Side-chain replacements in a nanobody against an archaeal RNA 2',3'-cyclic phosphodiesterase

A glutamate stood out among the prolines, methionines and other largely nonpolar residues of the site considered here, on an archaeal RNA 2',3'-cyclic phosphodiesterase. The binder was a nanobody of 126 residues. Nothing here was measured: every structure and every effect on binding was predicted.

Target sequence: MDVRTFVSIPIPNTSGLDPFMRDLKGIRGIKPSPTAQMHITLKFIGDIPEEKVDVVEECVLKSVSGISKGRISVKGTGAFPNQKAPRIIWAGVETSLPLEKMSADIGSRLEAEGIPFDTKPFKPHITVARVEGRPDISRILHNYSATEFASFICPAVLIMKSELSPKGATHTIMRMCELR

Starting nanobody: AVQLQASGGGFVQPGGSLRLSCAASGFTFIFYPMGWFRQAPGKEREFVSAINAQDGPTYYADSVKGRFTISRDNSKNTVYLQMNSLRAEDTATYYCARSEKIRFDGRYKESDFNVWGQGTQVTVSS

Here is the predicted structure of the unmutated complex.
Amino acid sequence: MDVRTFVSIPIPNTSGLDPFMRDLKGIRGIKPSPTAQMHITLKFIGDIPEEKVDVVEECVLKSVSGISKGRISVKGTGAFPNQKAPRIIWAGVETSLPLEKMSADIGSRLEAEGIPFDTKPFKPHITVARVEGRPDISRILHNYSATEFASFICPAVLIMKSELSPKGATHTIMRMCELR
Amino acid sequence: AVQLQASGGGFVQPGGSLRLSCAASGFTFIFYPMGWFRQAPGKEREFVSAINAQDGPTYYADSVKGRFTISRDNSKNTVYLQMNSLRAEDTATYYCARSEKIRFDGRYKESDFNVWGQGTQVTVSS
């Protein structure tokens, strides 16, 4: 049985994003993401046999071994690939946690175990909306460019299952890999 | 300091309802599964219900299925237990607890829970 797997850090309280989300909803072509599922993706893995989830857990535990719990600030805005032709609108991440190293180490350990994963460059962010057409979002991104939307202590990284339905993706926690 | 504060207990007649609350502080609530246990005098503490981290699945002891509903409000760092169709055998001190482990199959054990509230008394009597 295959499970669609990713490694993430969820955002505990997204209420600080509400003004930004309301402004975005006023723009034609913006498809807001559900705030209850907002997260930072450390590694997208994709479909793997369910029995391999234990192997993924071991890879993640080893990759975060010795890393202390730390503060994450959700701050600022941006767009992928850029503001002029955006496909993804995001909120930024500020932290002293070595997220880039964690993502890279997870990838190296998954590769050593023969588990395929998404090799796109890691850029820490929280997807807040997807974009259709070519709306002008530059003013809204500027208005929130210095805003801190949330701040929390990150105690762990999670291994998640994603299930698609007619109503969208549903995310279920499969494992918790605690930081020190 | 990590704290769990359970409340909402009281006296109720058989067939009645109560809603328990457990306010959490001192940790990032959404990362942790939460559970309810109960202990009647002279008996071992027993599992009642659990809810996984974030808005994950819910689990129930057979004795309470269909009568009790666990839920969580992650914005208020609170877990709830709605208890309906109460029976005399539901009389116990109810404890909320935080688990350090996520059980994929929902088979939580008391030893999985490392932080405990002080409890709230539920008494079901005619």

Residues are numbered sequentially along each chain, without an antibody numbering scheme. In the starting model, the binder's CDR1 loop laid Thr28, Ile30, Phe31 and Tyr32 across a target surface that included Pro10, Pro12, Pro155 and the glutamate, Glu178. Ala53 and Pro57 of CDR2 met target Ile173 and Thr172, respectively. In CDR3, Ile102 rested on target Ile173, Arg175 and Met176, and Phe104 on target Glu50 and Met174. Each design was built on and compared with the best one so far, called the reference.

Predicted affinity following Tyr32Asp and Glu100Pro turned out far lower. In the reference, Tyr32 lay against target Pro155 and Met176 and hydrogen-bonded to Glu178, while the binder's Glu100, in CDR3, sat near that same negative charge. The variant had no reliable pose. Aspartate plausibly gave up the ring's packing and brought another acid toward Glu178, although proline could also have distorted CDR3.

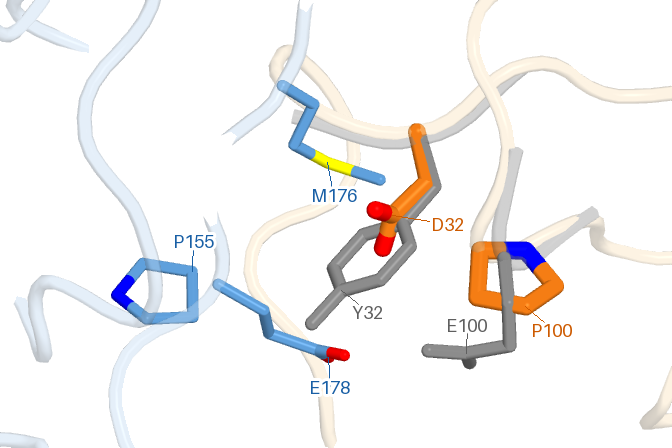
Tyr32Asp and Glu100Pro are overlaid on the reference pose, with old side chains gray, new ones orange, and target Pro155, Met176 and Glu178 blue. Each close-up shows one of several predicted models, with close polar atoms joined by dashes; the description keeps to bonds found in a majority of the models.

The next design combined Tyr32Leu with Glu100His, and the computed verdict was an impaired binder. It could not be placed on the target with confidence. Leucine is nonpolar but has no hydroxyl to offer target Glu178, and any benefit of removing the acid at binder position 100 was apparently too small to compensate.

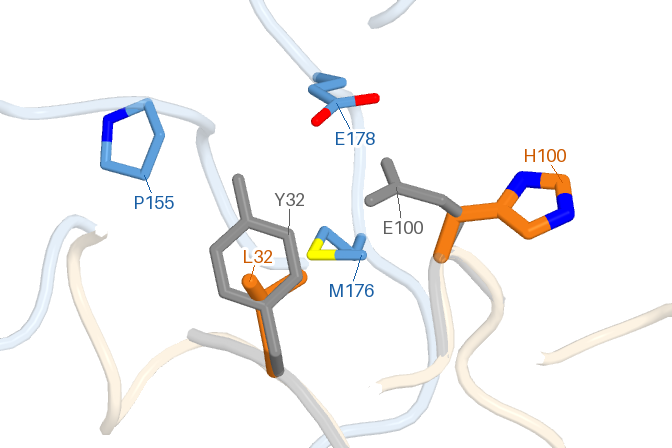
Tyr32Leu and Glu100His are overlaid on the reference pose beside target Pro155, Met176 and Glu178.

I'd call Tyr32Lys, made alone, a heavy loss for predicted binding. Lysine might have seemed a natural partner for target Glu178, yet no dependable pose emerged. A flexible, charged chain was probably a poor substitute for a flat ring against target Pro155 and Met176.

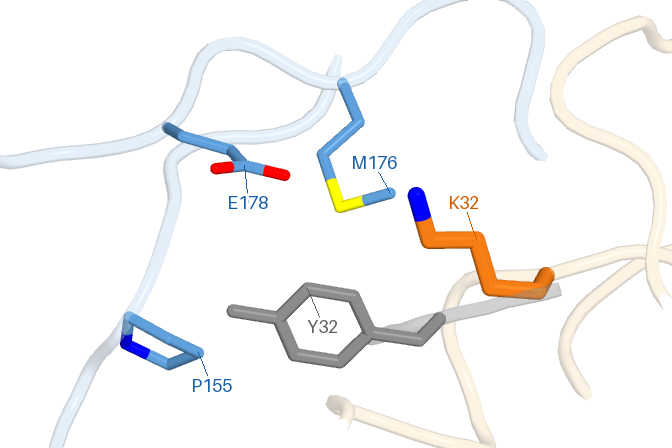
Tyr32Lys is shown with target Pro155, Met176 and Glu178.

With Tyr32Lys and Gln54Met on the binder, modelled binding was far down against the reference. Gln54, in CDR2, had only grazed target Pro10, Ala36, Leu158 and Met160. Methionine could in principle suit those mostly nonpolar neighbours, but the pose was uncertain, and the lysine had already caused a large loss by itself.

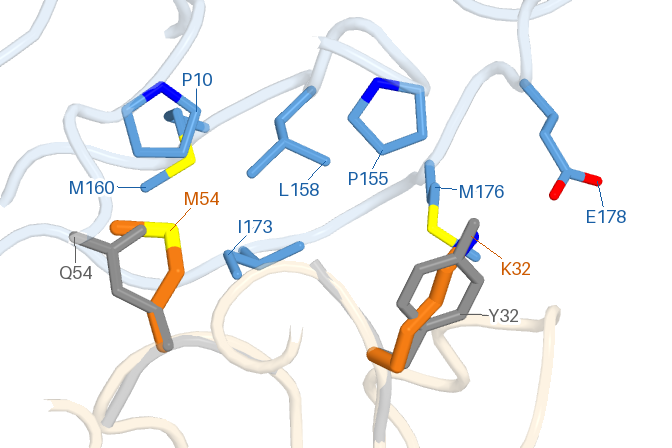
Tyr32Lys and Gln54Met are overlaid on the reference pose near target Pro10, Pro155, Met160 and Glu178.

Expected binding after Tyr32Ile and Gln54Trp was far worse than that of the reference, again without a trustworthy pose. Isoleucine could not have kept the hydrogen bond to target Glu178, and tryptophan may have been too bulky for the space near target Pro10 and Leu158. Their effects could not be separated.

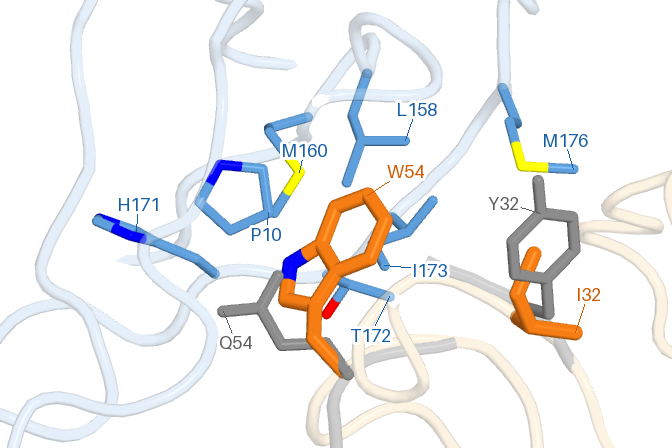
Tyr32Ile and Gln54Trp are overlaid on the reference pose near target Pro10, Leu158, Ile173 and Met176.

Computed affinity following Ile30Val turned out lower. The binder's Ile30 had leaned on target Pro10 and Pro12. Valine is one carbon smaller and presumably covered those rings less well, though the model was too uncertain to show it.

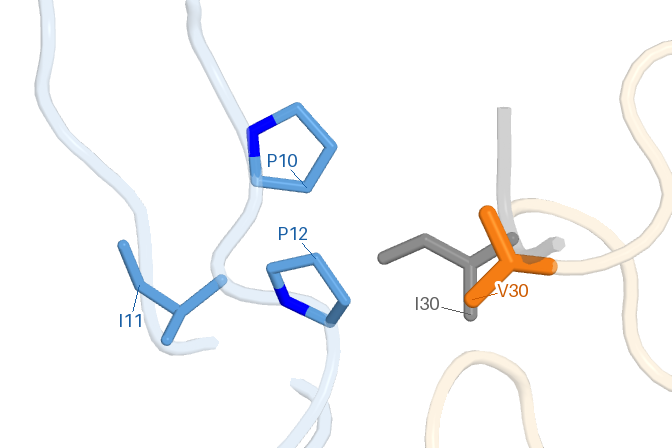
Ile30Val is shown with target Pro10, Ile11 and Pro12.

For the Thr28Arg design, the predicted verdict was a severely impaired binder. Thr28 had fitted against target Pro12 and Pro155 while hydrogen-bonding to the backbone of Ile153. The variant's placement was unresolved, but arginine's polar tip probably lay too far out to reproduce that close fit. The starting nanobody was still the reference.

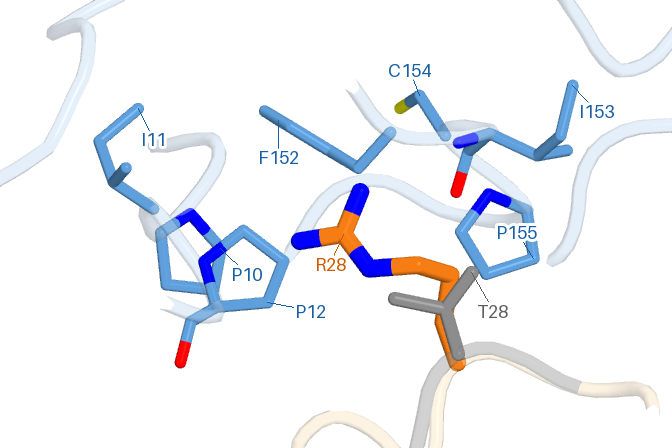
Thr28Arg is overlaid on the reference pose near target Pro12, Ile153 and Pro155.

I'd call the combination of Ile30Val, Gln54Arg and Glu100Asp a winner for predicted binding. Where glutamine had made only glancing contact, Arg54 lay along target Pro10 and Ile173 and hydrogen-bonded to the backbone of Ala36. Val30 kept target Pro12 but lost Pro10, and Asp100 still held a negative charge near target Glu178. Since valine alone had hurt, arginine was the likeliest source of the gain, though this design did not isolate it. All three replacements passed into the new reference.

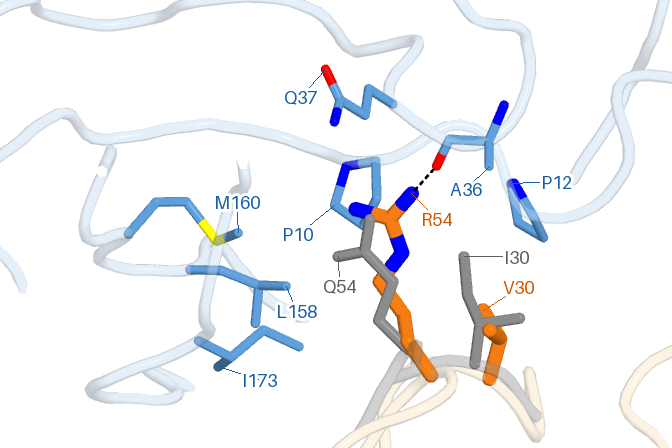
Gln54Arg and Ile30Val are shown with target Pro10, Pro12, Ala36 and Ile173.

Tyr32Ala on this binder sent computed binding far down. The tyrosine had rested against target Pro155, Met176 and Glu178 and hydrogen-bonded to the glutamate. No convincing pose was found with alanine, whose methyl group could hardly have filled that space and offered no hydrogen bond.

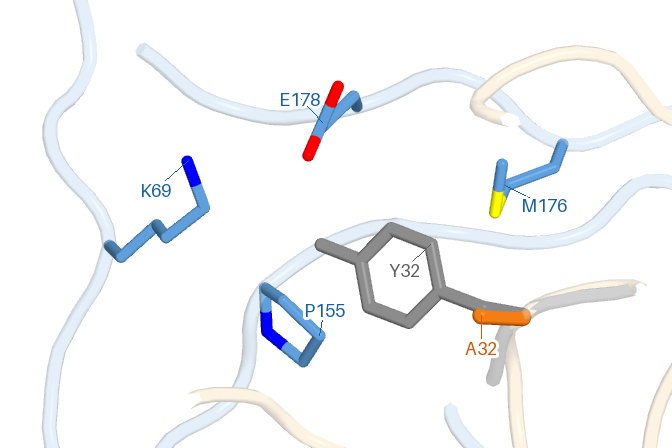
Tyr32Ala is overlaid on the reference pose beside target Lys69, Pro155, Met176 and Glu178.

Predicted binding after Asp100Thr was better than that of the reference. Thr100 only brushed target Met176 and Glu178, and the binder's Ile102 lost its contact with Met176, so added packing was an unlikely explanation. More probably, a neutral side chain relieved the repulsion between Asp100 and target Glu178. A residue can matter through its charge while scarcely touching anything. This design became the reference.

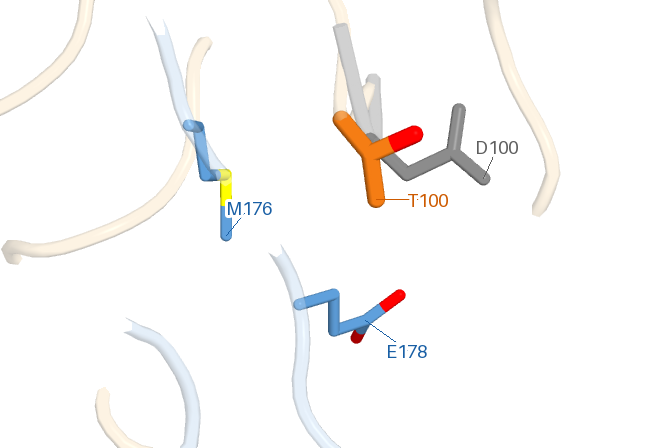
Asp100Thr is shown with target Met176 and Glu178.

Modelled affinity following Phe31Arg turned out far lower. The binder's Phe31 had occupied a nonpolar patch formed by target Pro10, Phe152, Pro155 and Ala156. The variant could not be positioned reliably, but burying arginine there would likely have stripped water from its charge without supplying a partner.

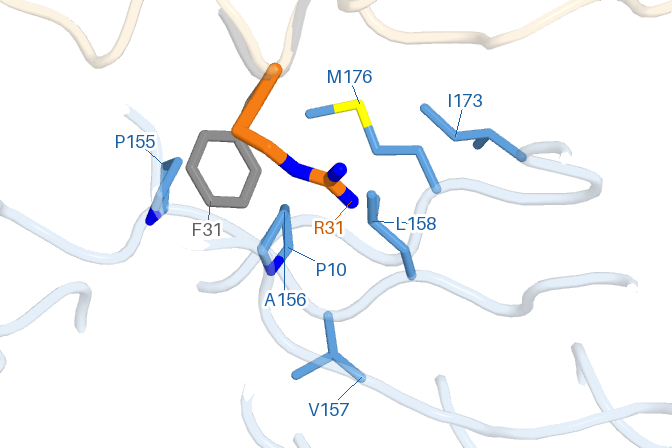
Phe31Arg is overlaid on the reference pose near target Pro10, Pro155, Ala156 and Leu158.

Tyr32Trp came together with Thr100Ser, and the computed verdict was a greatly impaired binder. Its contacts could not be established. Tryptophan is aromatic, but it is larger than tyrosine and holds its hydrogen-bond donor elsewhere, so it may have fitted poorly against target Pro155, Met176 and Glu178. Serine in place of the lightly touching Thr100 seemed the milder change, though its share was unknown.

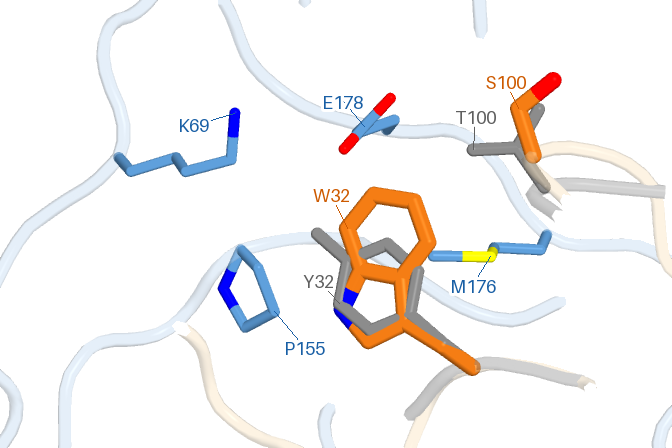
Tyr32Trp and Thr100Ser are overlaid on the reference pose beside target Lys69, Pro155, Met176 and Glu178.

I'd call Arg54Ser a loser for expected binding. Arginine had reached the backbone of target Ala36 and lain against Ile173, whereas serine merely skimmed Ile173. This single replacement supported the idea that arginine was useful both for its long stem and for its hydrogen-bonding tip. Arg54 stayed.

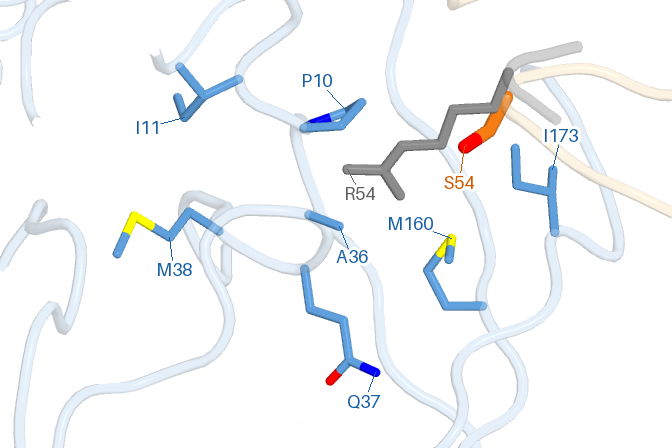
Arg54Ser is shown with target Pro10, Ala36, Gln37 and Ile173.

With Val30Ile and Phe104Val on the binder, predicted binding was up against the reference. The restored Ile30 touched target Pro10 again as well as Pro12. In CDR3, Phe104 had by then been contacting target Thr172 and Met174; valine kept only Met174, while nearby Ile102 regained target Met176. The earlier loss with Ile30Val suggested that isoleucine contributed, but whether Val104 helped or was simply tolerated remained open. Both were carried forward.

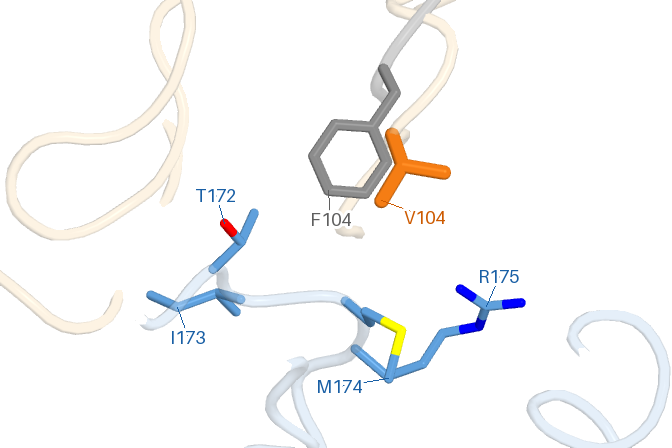
Phe104Val is shown with target Thr172, Ile173, Met174 and Arg175.

Computed binding after Thr28Trp and Arg98Asn was worse than that of the reference. The nanobody adopted a different pose, with Trp28 against target Pro155, Met176 and Glu178, and without threonine's contact with Pro12 or its bond to the Ile153 backbone. In CDR3, Arg98 had lightly touched target Glu178, while asparagine made no consistent contact. The bulky ring may have forced the shift, but losing a positive charge near the glutamate could also have mattered. Neither replacement was kept.

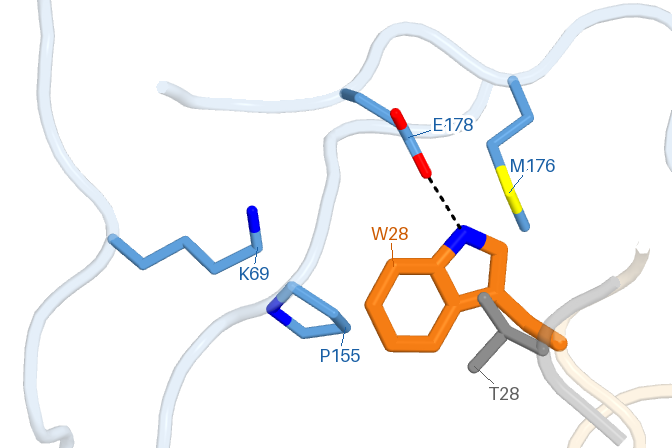
Thr28Trp is shown with the old binder overlaid on the new pose, beside target Lys69, Pro155, Met176 and Glu178.

Predicted affinity following Phe31Leu turned out far lower. Leucine still met target Pro10 and Pro155 but no longer reached Phe152, Ala156 or Leu158. The loss spread along CDR1: Thr28 and Tyr32 came away from target Pro155, and Ile30 from Pro10. The phenyl ring therefore seemed both to fill its own patch and to seat the surrounding loop, which a smaller nonpolar side chain did less well.

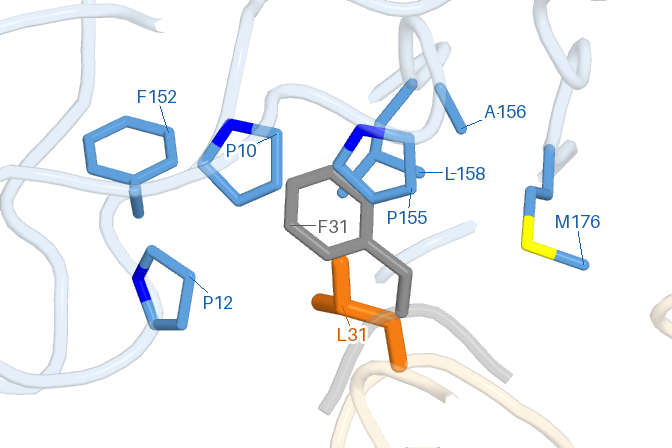
Phe31Leu is shown with target Pro10, Phe152, Pro155, Ala156 and Leu158.

The best design overall was the one produced by Val30Ile and Phe104Val. It differed from the start by Gln54Arg, Glu100Thr and Phe104Val, position 30 having returned to isoleucine. Its predicted binding was far better than that of the start, and its interface was modelled with confidence.

Final nanobody: AVQLQASGGGFVQPGGSLRLSCAASGFTFIFYPMGWFRQAPGKEREFVSAINARDGPTYYADSVKGRFTISRDNSKNTVYLQMNSLRAEDTATYYCARSTKIRVDGRYKESDFNVWGQGTQVTVSS

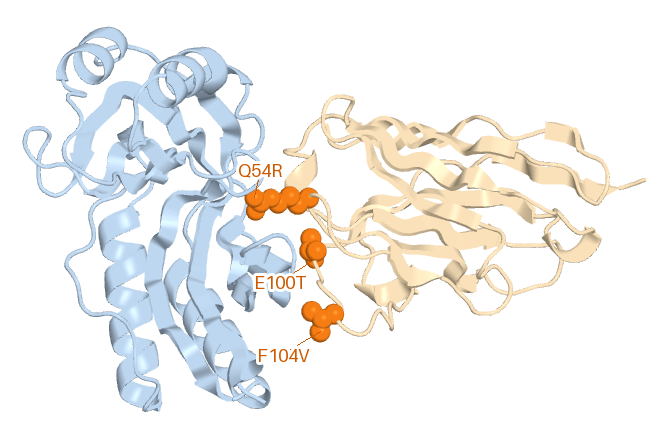
The whole final complex is shown with the target pale blue, the binder pale orange, and the side chains that differ from the start as orange spheres.

Taken together, the predictions favored a closely fitted CDR1 on the target's proline-rich surface. That meant a small hydrogen-bonding threonine at binder position 28 for the backbone of target Ile153, isoleucine at 30 to span Pro10 and Pro12, and phenylalanine at 31 to fill the patch around Phe152 and Leu158. At 32 they favored tyrosine, with its ring on target Pro155 and Met176 and its hydrogen bond to Glu178; every design that replaced it fared worse.

Beyond CDR1, they favored a long hydrogen-bond donor, arginine, at binder position 54 to reach the backbone of target Ala36, and neutral threonine at 100 beside target Glu178. The nonpolar Ile102 and Val104 lay along the target strand from Ile173 to Met176, although neither was tested alone. The predictions argued against bulky residues at 28, smaller ones at 30 and 31, charges in place of the aromatic rings at 31 and 32, a short side chain at 54, and an acid at 100 facing the target's glutamate.